# Side-chain replacements in a nanobody against ribosomal protein bS20

The target was small ribosomal subunit protein bS20 from an unclassified Candidatus Omnitrophota bacterium.

Target sequence: MPNTRSAYRQLKKSRKRAQRNKAVRSELKTRIKKMKKLLAENKLQEAEEYFRIVEKRLMQAASKNIIHKNKASRHISRLHTLLNQARNPSTN

Starting nanobody, numbered sequentially along the chain: QVQLQESGGGLVQAGGSLRLSCATSTHLSNFNAFAWFRQAPGKEREFVAVLRRRLESTDYANSVKNRFTISRDNAKNTVYLQMNSLKPEDTAVYYCAASRILNAGRDESQYDNWGQGTQVTVSS

A model of the two together, with the target as the first chain:
């Protein structure tokens, strides 16, 4: 029976997806903040390892259209530049 | 040469508030970090607070945490120190400093641009 395709079920799916996407955007904000905190504390090895995690999550979110790919690329580029400058302070 | 000029110091009773200002002769974007240090008579200069511009992070000495707030206004090229719940122990000359080091912290040797200081006196 096609009542499994009712308008109510489509609305419920859309709301669930919206909740999930909002949670991902919040997670990304938190991860970027943590990356900057690691750099501020001069924890360079931890920051380098964590950068790979943040980069992966940003790219995954962009591939799912949760954030725009340009926003993901900009965040990745900016974090990578900060990491490089923290590793090589004479180039600041 | 970049110039830093502190203002806003003075005499205040314990429990009171002051806001210090540090005007720079250049855009704040030329530096990565801004800090406040203070020196009481007969003591070594000590760290108070730092604002790291690009890392969007701050740090405070334990003695001032939750009472002092460092902030900035890019349009006015000015850094601030809001000092609340002042104590006689906060009496000192307060210095503004700036650094091109991305993650500059509590070590005063990381700062190569300094103001001349402003006196804060907290009476009981």
């Amino acid at each position: 029976m096609p009542n499994t395709r009712s308008a109510y079920r489509q609305l419920k799916k859309s709301r669930k997806r919206a909740q999930r996407n909002k949670a991902v955007r919040s997670e990304l904000k938190t991860r970027i903040k943590k990356m900057k905190k690691l750099l501020a504390e001069n924890k360079l090895q931890e920051a380098e390892e964590y950068f790979r995690i943040v980069e992966k999550r940003l790219m995954q979110a962009a591939s799912k259209n949760i954030i725009h790919k340009n926003k993901a690329s900009r965040h990745i580029s900016r974090l990578h530049t900060l990491l490089n400058q923290a590793r090589n302070p004479s180039t600041n | 040469q970049v110039q830093l000029q502190e203002s806003g110091g003075g005499l205040v009773q314990a429990g009171g508030s002051l806001r210090l200002s540090c005007a720079t002769s250049t855009h704040l974007s030329n530096f990565n970090a801004f800090a406040w240090f203070r020196q009481a008579p007969g003591k070594e200069r000590e760290f108070v607070a730092v604002l790291r511009r690009r890392l969007e992070s701050t740090d405070y000495a334990n003695s001032v945490k939750n009472r002092f707030t460092i902030s900035r206004d890019n349009a006015k090229n000015t850094v601030y120190l809001q000092m609340n719940s002042l104590k006689p122990e906060d009496t000192a000359v307060y210095y503004c400093a700036a650094s091109r080091i991305l993650n500059a912290g509590r070590d005063e040797s990381q700062y190569d641009n300094w103001g001349q200081g402003t006196q804060v006196t907290v009476s009981s």

All structures and binding outcomes described here were computed predictions, not measurements.

## Trial 1

The starting design, serving as the current lead, received R54Y+R100Y. In CDR2, R54 lay against target L82 and hydrogen-bonded to Q85; in CDR3, R100 grazed target N92. With these replacements, predicted affinity fell sharply, and both were discarded. The variant could not be placed reliably on the target. A rigid ring may fit poorly where the flexible R54 lay, although R100Y could also have contributed.

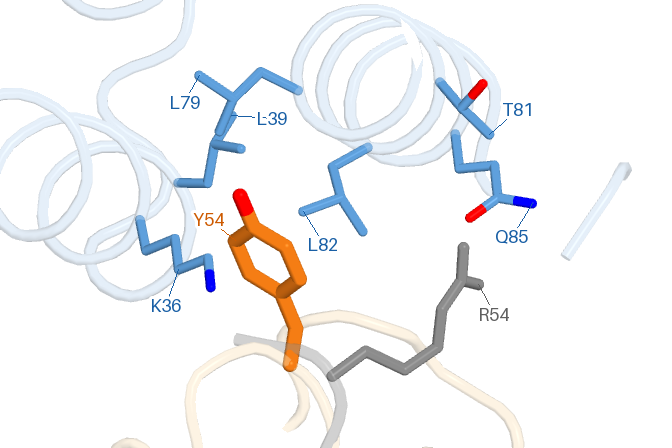
R54Y overlaid on the lead's pose near target L82 and Q85, with the old side chain gray, the new one orange and target residues blue. Here and below, any dashes link polar atoms that lie close in one sampled model; the description keeps to bonds found in a majority of the models.

## Trial 2

L55K+L102I altered two binder leucines: L55 (CDR2) contacted target L39, A40 and L82, and L102 (CDR3) contacted target L82, Q85 and A86. The pair was predicted to be strongly detrimental and was dropped. No dependable binding mode emerged. Placing a charged lysine on a nonpolar patch was a plausible cause, but it was not separated from L102I.

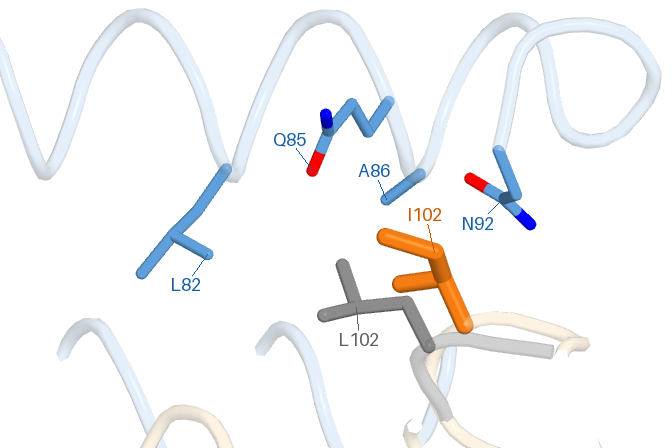
L102I overlaid on the lead's pose beside target L82, Q85 and A86.

## Trial 3

R52V+L55K changed CDR2, where R52 rested on target A40 and L55 on target L39, A40 and L82. The modelled interface bound far worse, leaving the lead unchanged. The variant's position was uncertain. Sharing L55K with trial 2 cast suspicion on the lysine without clearing R52V.

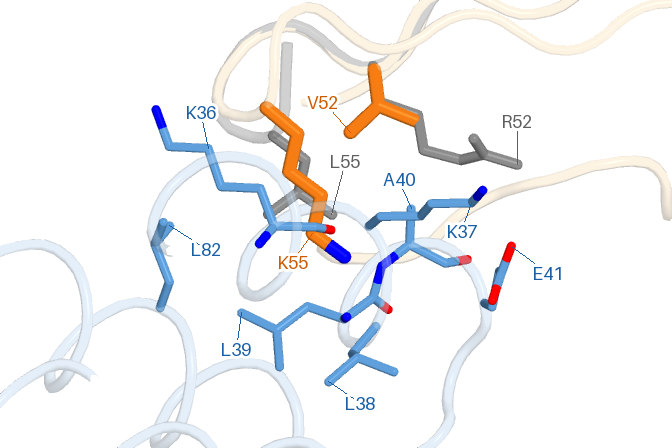
R52V+L55K overlaid on the lead's pose near target L39, A40 and L82.

## Trial 4

L55V+L102D replaced the binder leucines that flanked target L82. The pair severely compromised predicted affinity and was not kept. No reliable complex was obtained. Valine has less reach than leucine, and aspartate is costly to remove from water, so either could have disrupted the nonpolar contacts.

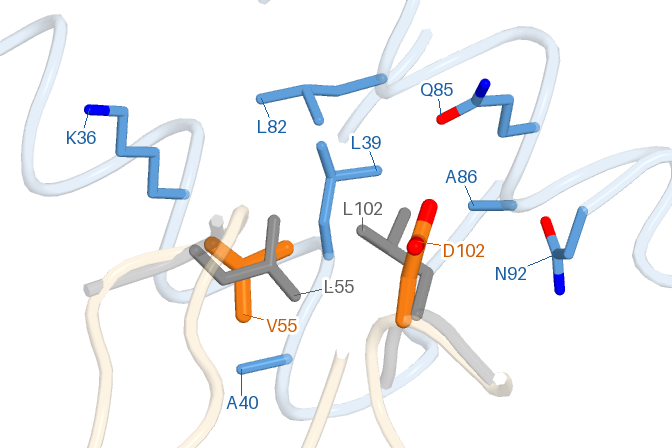
L55V+L102D overlaid on the lead's pose near target L39, L82 and A86.

## Trial 5

N103G removed a CDR3 side chain. N103 had touched target A40 and hydrogen-bonded to the backbone of target L39 and to the loop residue N42. With glycine introduced, computed affinity dropped steeply, so N103 stayed. The model found no convincing placement. This single replacement suggested that the amide anchored CDR3, although added backbone flexibility may also have mattered.

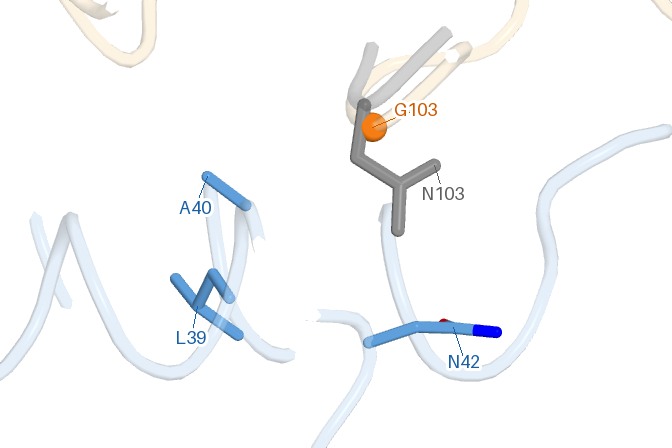
N103G beside target L39, A40 and N42.

## Trial 6

L55F+I101H changed the binder leucine on target L39, A40 and L82, together with a CDR3 isoleucine that only brushed target N92. The predicted effect was highly unfavorable, and the variant was set aside. Its binding mode was unresolved. Phenylalanine is nonpolar but may have been too bulky; an effect of I101H could not be excluded.

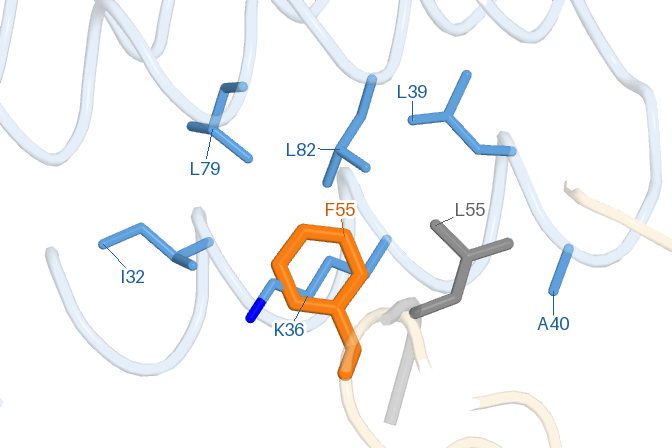
L55F overlaid on the lead's pose among target K36, L39, A40 and L82.

## Trial 7

E56M+S57N altered neighboring CDR2 residues. E56 formed a salt bridge with target K36, while S57 had marginal contact with target A40. Binding was predicted to be much weaker, and the lead stood. No trustworthy pose resulted. Methionine cannot pair with lysine's charge, making the salt bridge the likelier, though unproven, explanation.

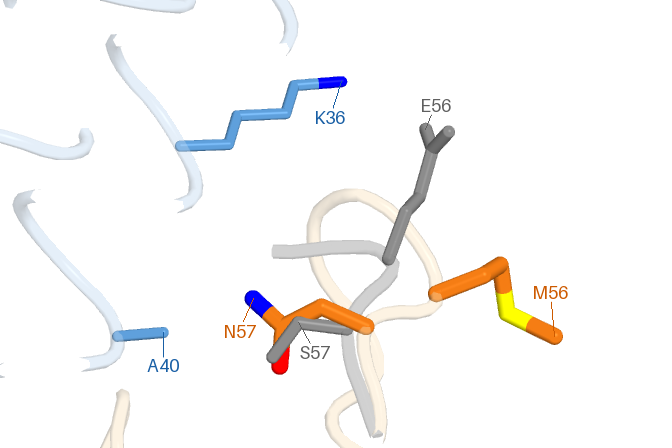
E56M+S57N overlaid on the lead's pose near target K36 and A40.

## Trial 8

L55V alone shortened the binder side chain touching target L39, A40 and L82. It greatly reduced expected affinity and was rejected. The variant could not be docked with confidence, so L55V could by itself account for trial 4. Leucine's length and shape were probably needed to bridge these helical residues.

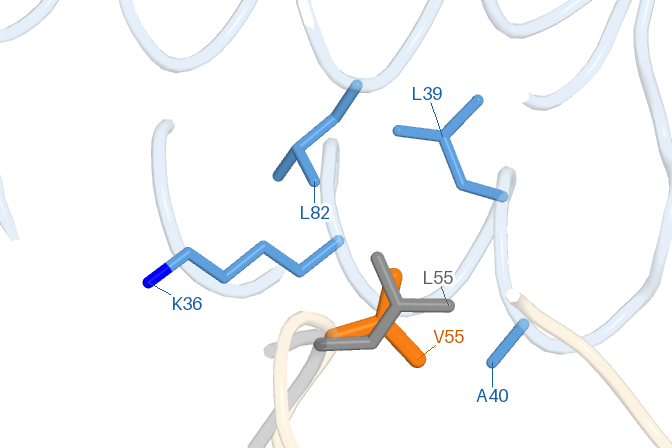
L55V near target K36, L39, A40 and L82.

## Trial 9

R52L replaced the CDR2 arginine that rested on target A40. With leucine introduced, predicted affinity rose, and this variant became the current lead. L52 kept the A40 contact, and binder L55 gained one with target K36. Leucine probably suited alanine's methyl group better, and removing a positive charge may have helped against this basic target.

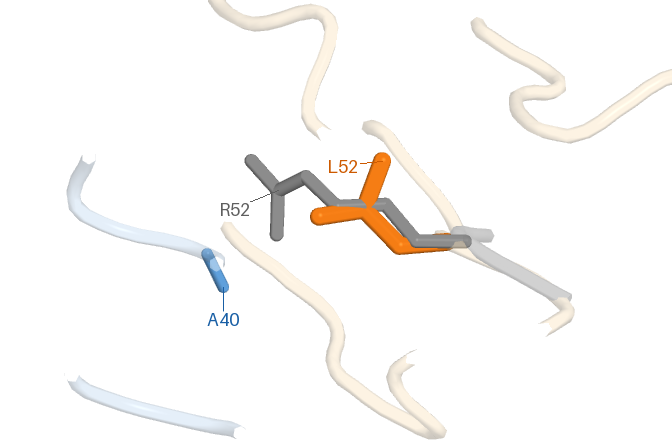
R52L beside target A40.

## Trial 10

R54M+N103A changed binder R54, which contacted target L82 and Q85, and binder N103, which contacted target L39, A40 and N42. The computed verdict was strongly negative, and neither was adopted. M54 still touched L82 but lost the Q85 hydrogen bond. A103 touched A40 and bonded through its backbone to N42, but lost the bond to L39. The missing amide could explain the decline, in line with trial 5, though R54M was not isolated.

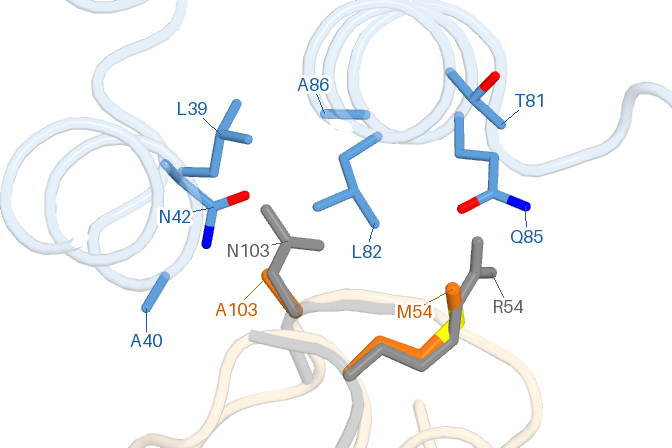
R54M+N103A near target L39, N42, L82 and Q85.

## Trial 11

L52Q+N103G replaced the binder leucine on target A40 and the asparagine bonded to target L39 and N42. The interface was modelled as binding far worse, so the lead was retained. No pose could be assigned reliably. Because N103G had been damaging alone, little could be inferred about L52Q.

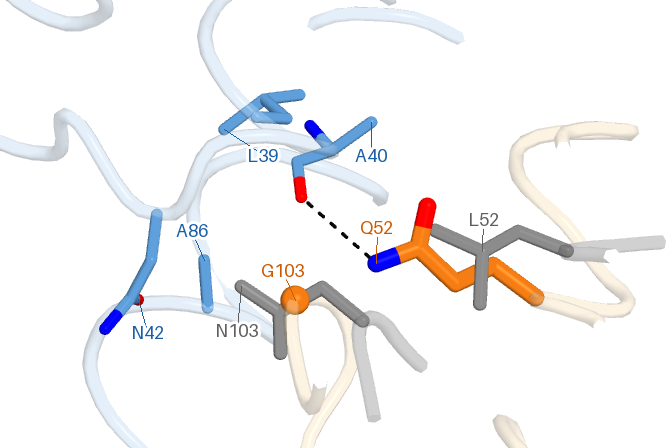
L52Q+N103G near target L39, A40 and N42.

## Trial 12

L102V+D112A changed CDR3, where L102 lay on target L82, Q85 and A86 and D112 had no persistent target contact. The pair boosted predicted affinity and joined R52L in the current lead. V102 touched Q85 and A86 but not L82, A112 reached target N92, and binder N103 lost contact with target A40. The gain might have reflected a better seating of CDR3, but could not be assigned to either replacement.

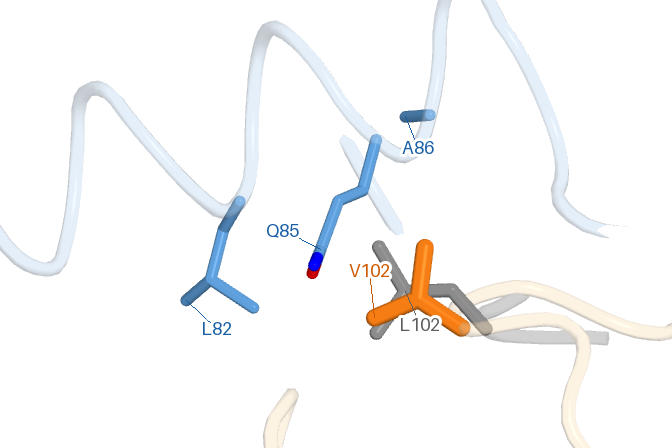
L102V beside target L82, Q85 and A86.

## Trial 13

N103S shortened the binder asparagine, which now touched target A86 while bonding to N42 and the L39 backbone. With serine introduced, modelled affinity fell, and N103 was kept. S103 bonded to N42 through both backbone and side chain, but lost L39 and A86. Serine was apparently too short to span the site.

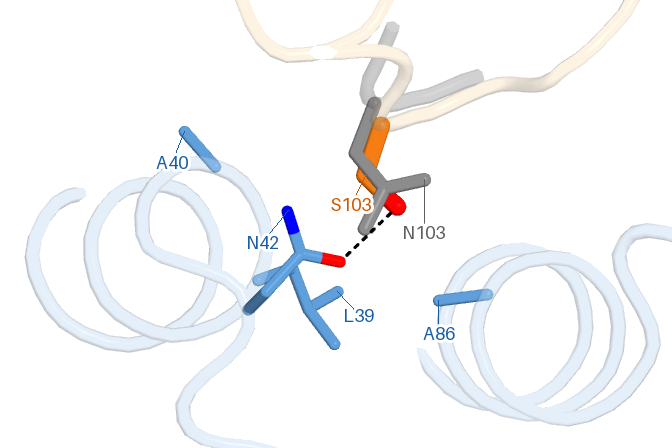
N103S among target L39, N42 and A86.

## Trial 14

V102E+N103T changed the binder valine on target Q85 and A86 and the adjacent asparagine bonded to target L39 and N42. The combination was predicted to be very harmful and was discarded. Its placement was indeterminate. Glutamate may have been partly buried without a countercharge, and threonine lacks asparagine's reach; either could have been responsible.

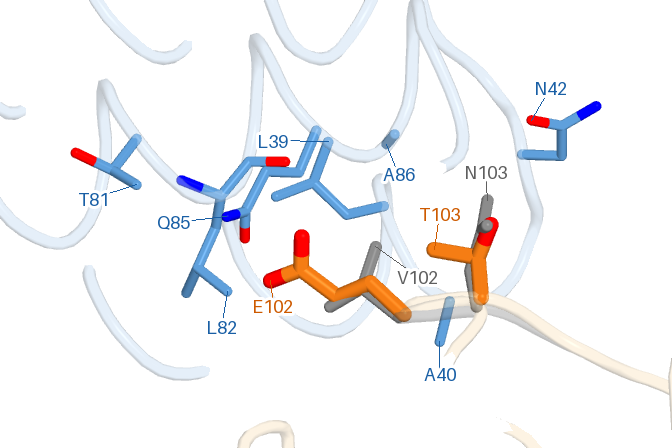
V102E+N103T overlaid on the lead's pose near target L39, N42, Q85 and A86.

## Trial 15

R54Y+Y111S replaced the binder arginine on target L82 and Q85 and a CDR3 tyrosine that skimmed target N92. Predicted binding was far poorer, and the lead remained. No credible pose was found. As in trial 1, tyrosine may have fitted badly at position 54, but it was again accompanied by another change.

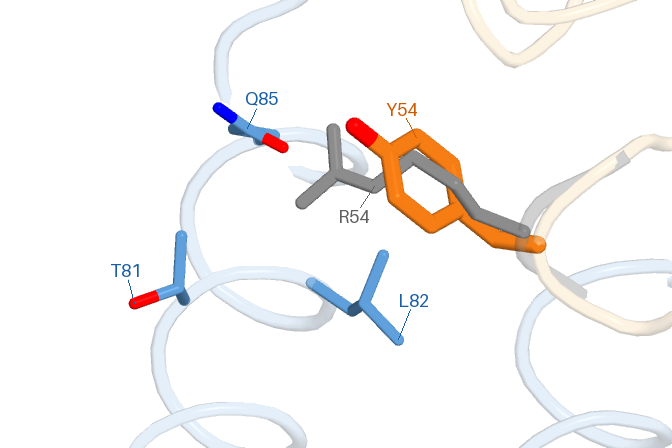
R54Y overlaid on the lead's pose beside target T81, L82 and Q85.

## Trial 16

R54Q+A112T changed binder R54, on target L82 and Q85, and binder A112, on target N92. The pair raised expected affinity, and both entered the current lead. Q54 kept L82 without bonding to Q85, and T112 made no lasting target contact, so the contacts did not explain the gain. Reduced positive charge may have helped, and the Q85 hydrogen bond appeared dispensable.

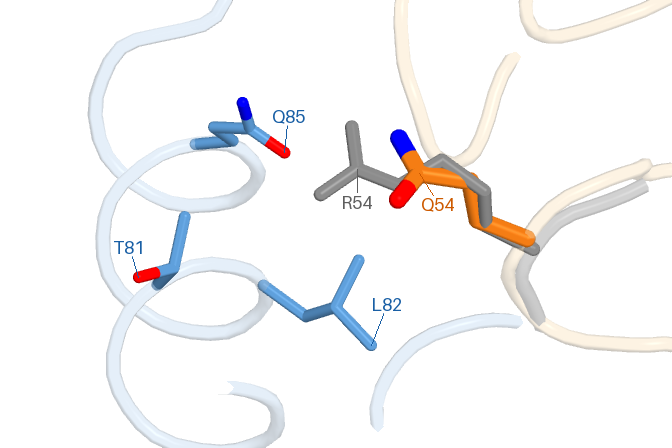
R54Q beside target T81, L82 and Q85.

## Trial 17

Q54L+V102L placed leucines where binder Q54 touched target L82 and binder V102 touched target Q85 and A86. With both introduced, predicted affinity fell markedly, and neither was carried forward. L54 kept L82, L102 added it, and binder N103 regained target A40, while binder I101 lost the contact with target P89 that it made in the lead. Crowding around L82 may have shifted CDR3, although the two effects were not separated.

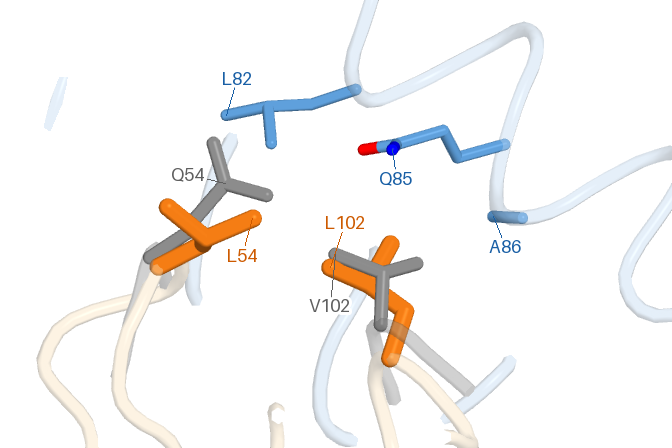
Q54L+V102L near target L82, Q85 and A86.

## The best design and the target's preferences

The best design came from trial 16 and differed from the start by R52L+R54Q+L102V+D112T. It was predicted to bind far better than the starting nanobody, with a confidently modelled interface.

Its sequence was: QVQLQESGGGLVQAGGSLRLSCATSTHLSNFNAFAWFRQAPGKEREFVAVLLRQLESTDYANSVKNRFTISRDNAKNTVYLQMNSLKPEDTAVYYCAASRIVNAGRDESQYTNWGQGTQVTVSS

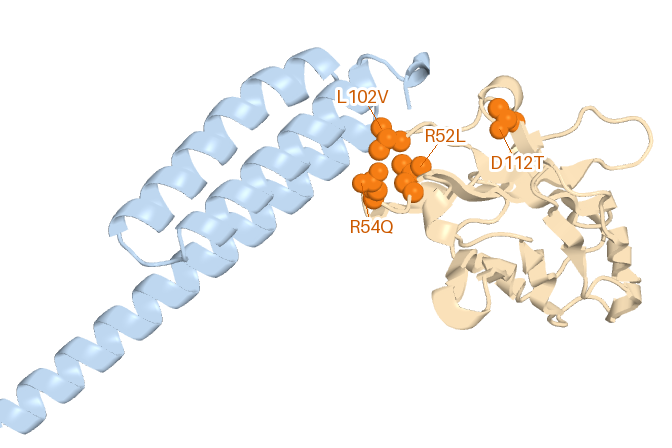
The final complex, with the target pale blue, the binder pale orange and side chains differing from the start as orange spheres.

The predictions favored aliphatic side chains of the proper size against the target's helices. Binder L55 covered target K36, L39, A40 and L82, and L52 sat on target A40. In CDR3, V102 met target Q85 and A86, and I101 met target P89. Polar residues completed the interface: binder N103 bridged the target's L39 backbone and N42, E56 paired with target K36, and Q54 lay against target L82.

Single replacements gave the firmest guidance: the predictions favored leucine over arginine at binder position 52, leucine over valine at 55, and asparagine over glycine or serine at 103. Paired replacements argued more tentatively against lysine or phenylalanine at 55, acidic residues at 102, loss of the acid at 56, and tyrosine, methionine or leucine at 54. Added nonpolar contact did not in itself ensure better predicted binding.